# A nanobody interface with the toxin RelE

## The binding site

The starting design is a 122-residue nanobody (VHH) that sits with all three CDR loops against the addiction module toxin RelE from Actinoplanes. Every structure and outcome here is a computer prediction, not a laboratory measurement.

Target sequence: MRLNSGVTRMNKQPDPTPATWTIEVCKTRAGREPFTTFLSSLNPYQRAIAATAIRTVLATRGHAVCETEWGKPLGKGLYEFRVRRTLAAICSEAGIEPPSGIPGGGRVLLRVFFVAYGDRIVLLLGGYNKGRDPSRFRQLREIRRARSILREFRRDQ

Starting design: QVQLQESGGGLVQAGGSLRLSCAASGNINIFSEMGWYRQAPGKEREFVAGIDWTGFTRYADSVKGRFTISRDNAKNTVYLQMNSLKPEDTAVYYCAVRVSRSWTSPSYYLYWGQGTQVTVSS

Backbone model:
């Protein structure tokens, strides 16, 4: 292992909970990452709650989240991951400390779209803040976007 | 292809404070953790503090309560506020960025800066 400036391939970061699913982010042909755009649109509290829920719940269960209130199948292999918790609740259940300097207040209503494929891979397709825009019109539009991204991904397989 | 530039090192008396900065250029993604390692002469490089893109922090036991890491994602810059410095904190401090393709990948790349000297005199 080199210790100077450069690139070193190393062991994975320690995690408080062993994950059984690999979480990937879809990149479109245009080079965009819709999930990264979604995550960047959130404030720090919402971003932490989304990341924590994905890393501790979705990564552990994959599409089996749909056997609980955490998920819903949307048909044709598309799934919705539903985040309806406070950061404190998610961190407590996962046995981890919340990020410092970010208040662990109110709950959020976030939706994350994903597909499961390969050997236990969850591919994140996008998401939206239902708590900010709860309209059925927005929900249908976001589902249509996720389906379009999924079709493109499948054509490239 | 991440380049890192540290600044803020120097000489300080025991009990004093320093603030290190590290600016990163290149593709820093949401799976990244930025942080600090240090290496004293004749010793192995050791982890000091890290902060991921979402704000979760971790610290070595030897610095917990005295050092604070923070991150400005808009500037791709990480800061280490070092308070209550001790002679034992004397080392070359290296900025590091851990980059992965996913949060749960067993593999990652670690990019290093050139280091900045911190010397704490008694």
């Amino acid at each position: 292992m080199r210790l100077n400036s450069g690139v070193t391939r190393m062991n994975k970061q320690p995690d408080p909970t062993p994950a059984t699913w690999t979480i990937e982010v879809c990149k479109t042909r245009a080079g965009r990452e819709p999930f990264t755009t979604f995550l960047s649109s959130l404030n720090p509290y919402q971003r932490a709650i989304a990341a924590t829920a994905i890393r501790t719940v979705l990564a552990t269960r994959g599409h089996a989240v749909c056997e609980t209130e955490w998920g819903k199948p949307l048909g044709k292999g598309l799934y919705e991951f539903r985040v309806r918790r406070t950061l404190a609740a998610i961190c407590s259940e996962a046995g981890i400390e919340p990020p410092s300097g970010i208040p662990g207040g109110g709950r959020v209503l976030l939706r994350v779209f994903f597909v499961a494929y390969g050997d236990r891979i969850v591919l994140l397709l996008g998401g939206y803040n239902k708590g900010r825009d709860p309209s059925r019109f927005r929900q249908l539009r976001e589902i249509r976007r996720a389906r379009s991204i999924l079709r493109e991904f499948r054509r490239d397989q | 292809q991440v380049q890192l530039q540290e600044s803020g090192g120097g000489l300080v008396q025991a009990g004093g404070s320093l603030r290190l900065s590290c600016a990163a250029s290149g593709n820093i993604n949401i799976f990244s953790e930025m942080g600090w390692y240090r290496q004293a002469p004749g010793k192995e490089r050791e982890f000091v503090a890290g902060i991921d893109w979402t704000g979760f922090t971790r610290y070595a036991d030897s610095v917990k309560g005295r050092f604070t890491i923070s991150r400005d994602n808009a500037k791709n810059t990480v800061y280490l506020q070092m308070n209550s410095l001790k002679p034992e904190d004397t080392a070359v401090y290296y900025c590091a960025v851990r980059v992965s393709r996913s949060w749960t990948s067993p593999s990652y790349y670690l990019y290093w800066g050139q280091g900045t000297q911190v010397t704490v005199s008694s």

Numbering runs sequentially along each chain, with no antibody scheme. In CDR1, the binder's Ile30 rests against target Val25, Phe35 and Thr36. In CDR2, its Asp52 forms a salt bridge with target Arg55, and its Trp53 covers target Leu39, Ser40 and Arg47. CDR3 sets its Trp103 against the target's helical Ala51, Ile54 and Arg55, then follows the target's N-terminal loop.

Each round edits the best binder so far, called the parent, and is compared with it. Edits carry forward only when predicted binding improves.

## Contacts across the CDR loops

Round 1 makes F56K/Y109T, and predicted binding is reduced. In the parent, Phe56 lies against target Pro99 and Tyr109 against target Val7. The variant cannot be placed reliably, perhaps because lysine and threonine replace these rings poorly, though the two effects cannot be separated.

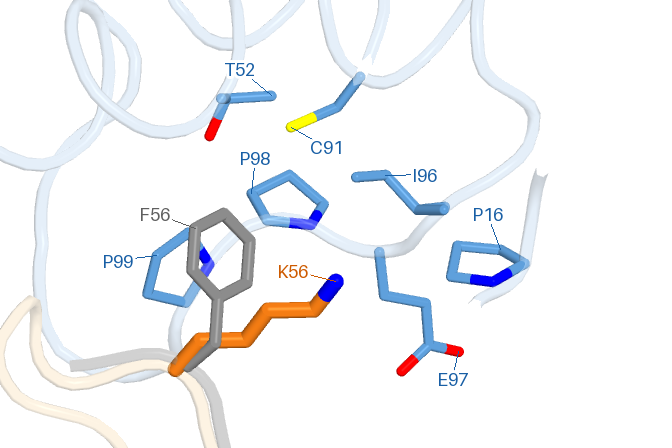
F56K near target Cys91 and Pro99, with the variant laid onto the parent's pose, the old side chain gray, the new one orange and target residues blue. The close-ups each come from a single predicted structure, whose polar contacts are dashed; the description keeps to bonds found in a majority of the models.

With G55Y/S102M in round 2, predicted binding is reduced. The parent's Gly55 has no stable contact, while its Ser102 touches target Ile23. Both replacements add bulk, so crowding is plausible, but the resulting pose is too uncertain to show it.

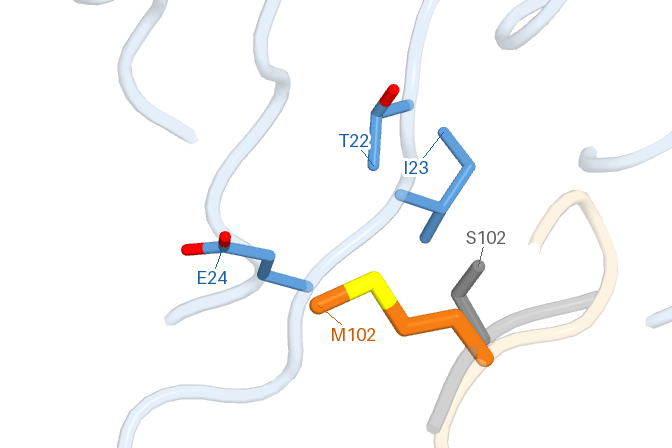
S102M beside target Thr22, Ile23 and Glu24.

Round 3 tries Y109E, which improves predicted binding. The binder trades tyrosine's contact with target Val7 for a glutamate salt bridge to target Arg9, and its Ser107 loses a hydrogen bond to that arginine. Charge pairing probably suits this basic loop better than aromatic packing. Y109E is kept.

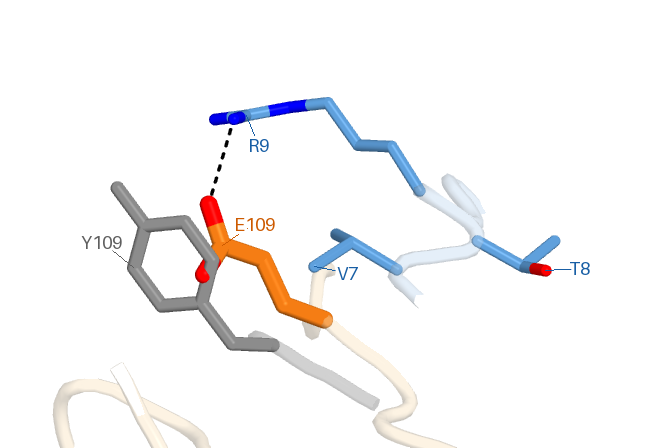
Y109E with target Val7, Thr8 and Arg9.

I30Y/T57L follows in round 4, and predicted binding is greatly reduced. The parent's Ile30 fits against target Val25, Phe35 and Thr36, whereas its Thr57 only grazes target Ser100. No dependable pose emerges. Tyrosine may be too large for the isoleucine's site, although the leucine could also contribute.

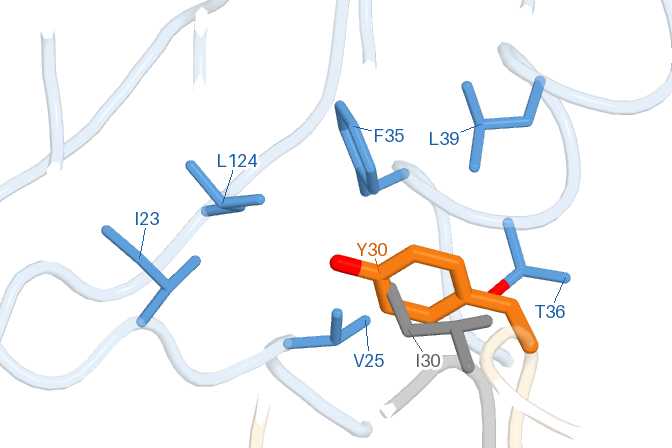
I30Y among target Val25, Phe35, Thr36 and Leu39.

Round 5 brings F56I/T104N, and predicted binding is improved. Binder Ile56 keeps the phenylalanine's contacts with target Ala48 and Pro99 but drops Cys91. Binder Asn104 preserves the hydrogen bond to the backbone of target Trp21, without the threonine's packing against target Thr20.

Next door, binder Trp103 leaves target Leu39 and gains both packing and a backbone-to-backbone hydrogen bond with target Ile23. Closer pairing with this strand may explain the gain. Both edits join the parent.

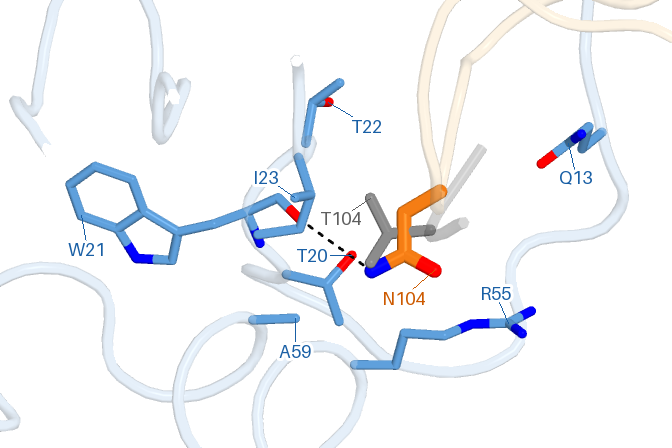
T104N alongside target Thr20, Trp21, Thr22 and Ile23.

## The target's strand and helix

In round 6, W103F/E109S/L110M sharply reduces predicted binding. The edits shrink the binder's ring between target Ile23 and the helix, remove the charge that pairs with target Arg9, and alter a residue whose backbone bonds to target Thr8. The variant has no trustworthy placement, and no single edit can be blamed from this round.

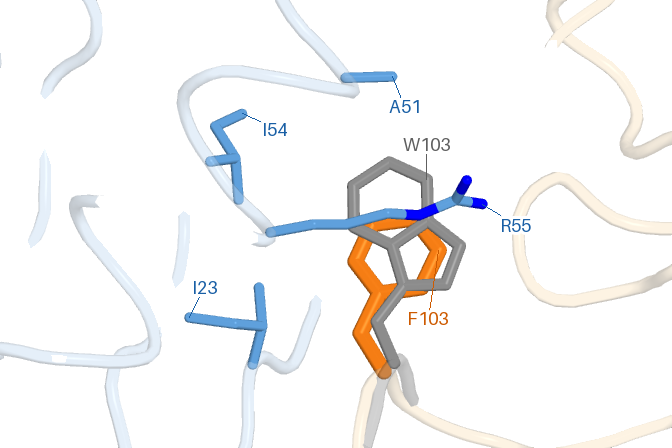
W103F with target Ile23, Ala51, Ile54 and Arg55.

Round 7 combines T54V/W103F, and predicted binding is reduced. Binder Val54 touches target Ala51, Thr52 and Arg55, where threonine touches Arg47 and Ala51. Binder Phe103 keeps the tryptophan's contacts except target Ala51. The pose moves, drawing binder Trp53 off target Leu39 and Ser40 and onto Ala48. The smaller ring may fill its site less well in this arrangement.

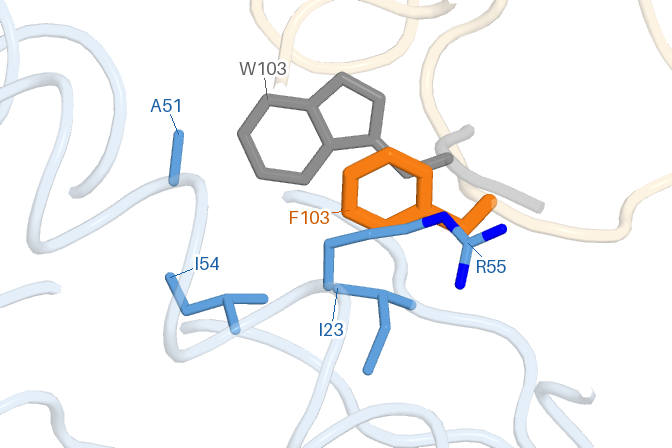
W103F between target Ile23 and the helix bearing Ala51, Ile54 and Arg55.

For E33D/S102T/S105D in round 8, predicted binding is much reduced. Of these binder positions, only Ser102 has a consistent contact in the parent, with target Glu24. The variant's position is unresolved, and the contacts do not identify a cause.

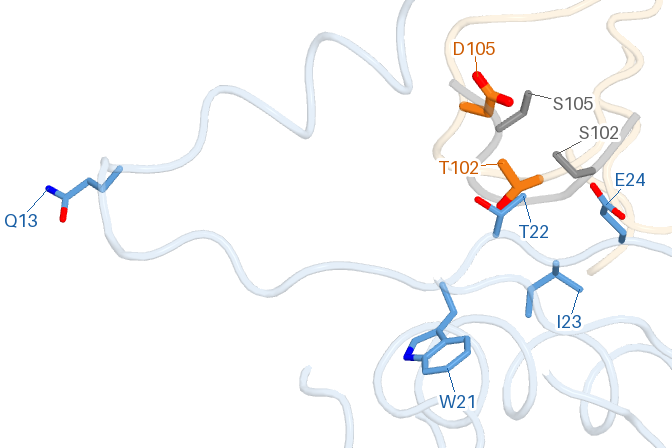
S102T/S105D near target Gln13 and the strand from Trp21 to Glu24.

Round 9 tests W103F/S107D, with strongly reduced predicted binding. The binder shifts, and its Phe103 again lacks the tryptophan's contact with target Ala51. Its Asp107 finds no steady partner, where serine brushes target Met10. These small changes do not fully explain so large a drop.

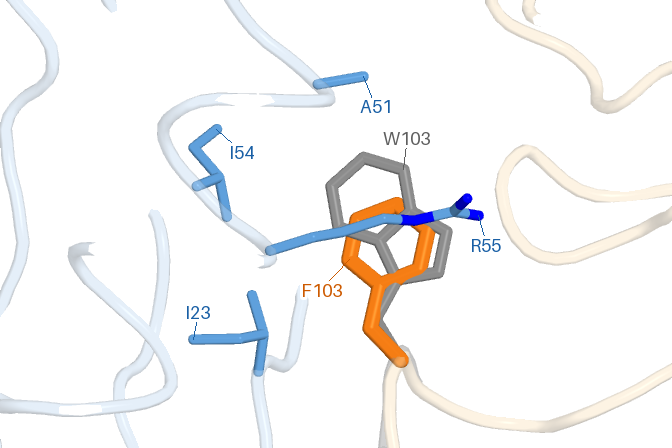
W103F facing target Ile23, Ala51, Ile54 and Arg55.

W103F/P106R, in round 10, greatly reduces predicted binding. The backbone of the parent's Pro106 hydrogen-bonds to that of target Lys12, and the variant has no well-defined pose. Losing proline could loosen CDR3, but the ring change may be enough.

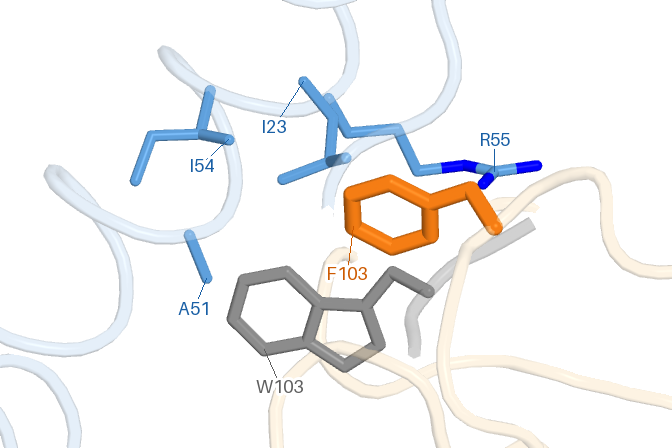
W103F and the surrounding target residues Ile23, Ala51, Ile54 and Arg55.

Round 11 makes W103F alone, and predicted binding is greatly reduced. The parent's Trp103 spans target Ile23, Ala51, Ile54 and Arg55, and with phenylalanine the binder no longer docks convincingly. This parent appears to need the larger ring, which could account for much of the loss in rounds 6, 9 and 10. The milder drop in round 7 suggests that T54V partly compensates.

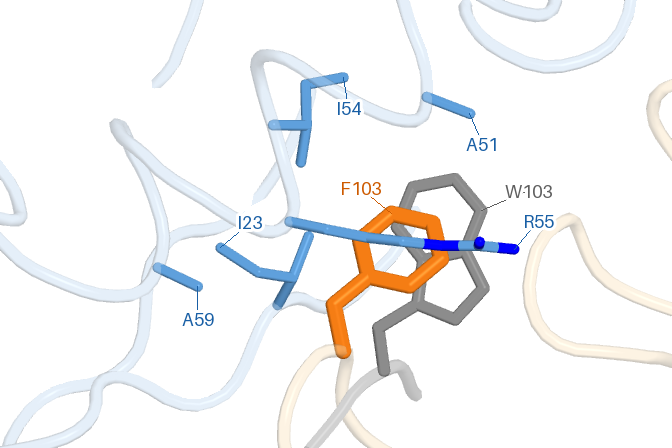
W103F near target Ile23, Ala51, Ile54, Arg55 and Ala59.

With W53F/N104K in round 12, predicted binding is heavily reduced. The parent's Trp53 lies over target Leu39 and Ser40, and its Asn104 bonds to the backbone of target Trp21. A smaller ring and a long, charged lysine might each disturb these contacts, but the modelled pose is too doubtful to tell.

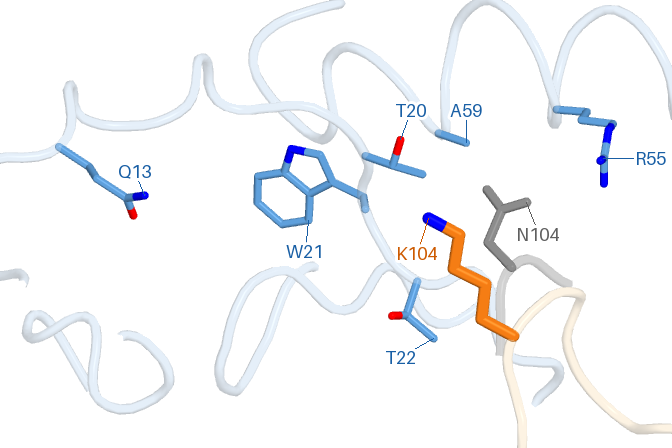
N104K beside target Thr20, Trp21 and Arg55.

Round 13 applies F31N/T54V/W103F, and predicted binding is improved. Binder Asn31 only skims target Val25, where Phe31 leans on both Glu24 and Val25 of the target. Binder Val54 keeps the contact with target Ala51. In a shifted pose, binder Phe103 retains the tryptophan's contacts, reaches target Val25 and Phe35, and accepts a hydrogen bond from target Arg55 through its backbone. Binder Asn104 gains a bond to the backbone of target Ile23, although the salt bridge to target Arg9 and binder Tyr111's contact with target Val7 drop out.

Only F31N separates this variant from round 7, so it makes the difference in this background. Removing that ring plausibly lets binder Phe103 settle deeper. All three edits carry forward.

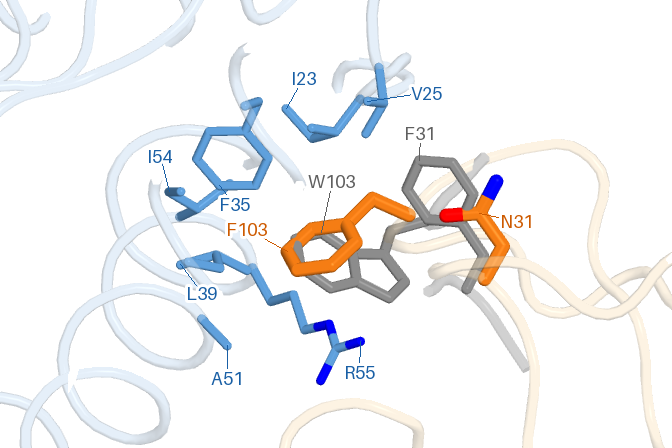
F31N/W103F with target Ile23, Val25, Phe35, Ala51 and Arg55.

## CDR3 and the interface rim

In round 14, P106R/S107D improves predicted binding. Neither position has a stable contact in the parent. As the pose adjusts, binder Arg106 hydrogen-bonds to the backbone of target Thr20 and lies along target Thr20 and Thr22. Binder Asp107 lightly meets target Lys12, and binder Leu110 gains contact with target Met10.

Arginine's reach and aspartate's charge may both help. Each edit appeared earlier in a poorer variant, so their value probably depends on each other or on the reseated binder. Both are kept.

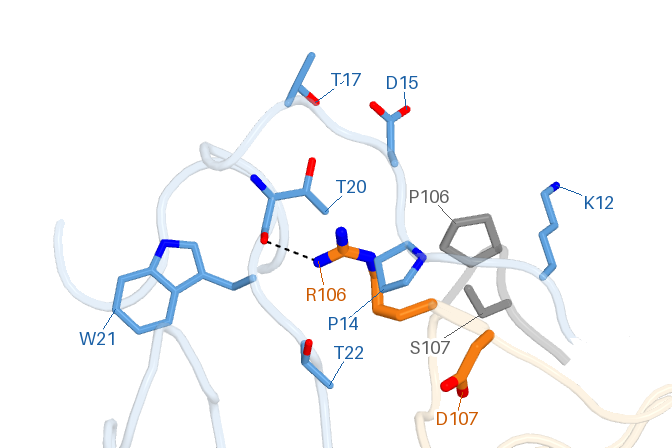
P106R/S107D near target Lys12, Thr20 and Thr22, with the old binder laid onto the new pose.

Round 15 introduces R101Y/F103E/E109Q, and predicted binding is sharply reduced. The parent's Arg101 just reaches target Glu24, its Phe103 fills the hydrophobic pocket, and its Glu109 once again pairs with target Arg9. The variant cannot be positioned with confidence. Burying a carboxylate in place of the ring is a likely cost, though the other edits may add to it.

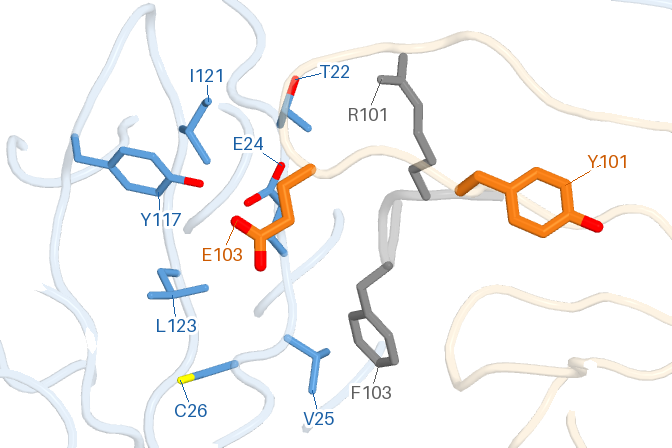
R101Y/F103E near target Thr22, Glu24 and Val25, with the variant laid onto the parent's pose.

N29T, in round 16, greatly reduces predicted binding. Neither side chain makes a lasting target contact. Elsewhere, binder Phe103 loses target Val25, binder Arg106 loses target Thr20, and binder Arg58 comes near the like-charged target Lys12. The effect seems indirect, perhaps passing through the shape of CDR1.

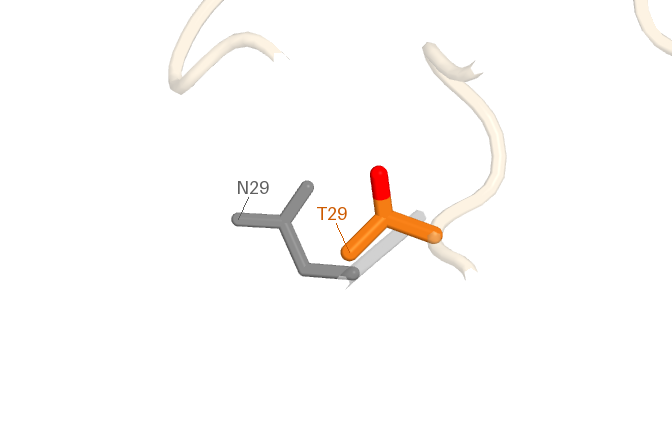
N29T, with no target residue close enough to be drawn.

## The whole interface

The best design comes from round 14 and carries F31N/T54V/F56I/W103F/T104N/P106R/S107D/Y109E. Its predicted binding is greatly improved over the start, and its interface is confidently modelled.

Final design: QVQLQESGGGLVQAGGSLRLSCAASGNININSEMGWYRQAPGKEREFVAGIDWVGITRYADSVKGRFTISRDNAKNTVYLQMNSLKPEDTAVYYCAVRVSRSFNSRDYELYWGQGTQVTVSS

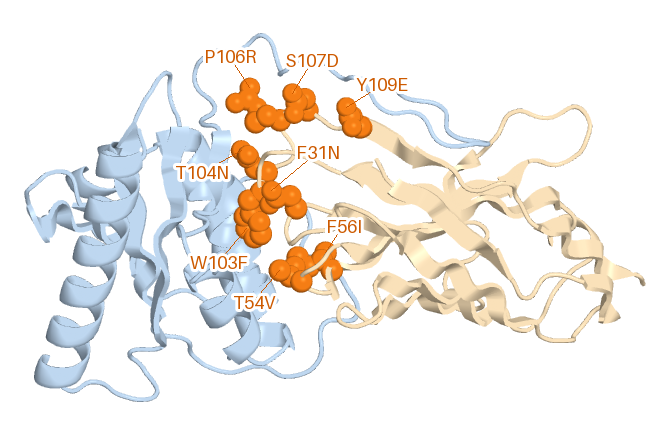
The final complex, with the target pale blue, the binder pale orange and side chains that differ from the start as orange spheres.

The predictions favor an aromatic residue at binder position 103, bonded through its backbone to target Ile23 and filling the space between strand and helices. Phenylalanine is favored over tryptophan only alongside F31N/T54V. Around it, the binder's nonpolar Ile30, Trp53, Val54 and Ile56 cover the helical surface, and its Asp52 pairs with target Arg55.

Further along CDR3, the favored side chains are polar: Asn104 and Arg106 for bonding to the target's backbone, Asp107 as the arginine's companion edit, and Glu109 opposite target Arg9. The predictions argue against shrinking the binder's ring at 103 in isolation and against threonine at its position 29. Less certainly, since these edits come with others, they also disfavor a charge at binder position 103, lysine at 56 or 104, tyrosine at 30 and a smaller ring at 53.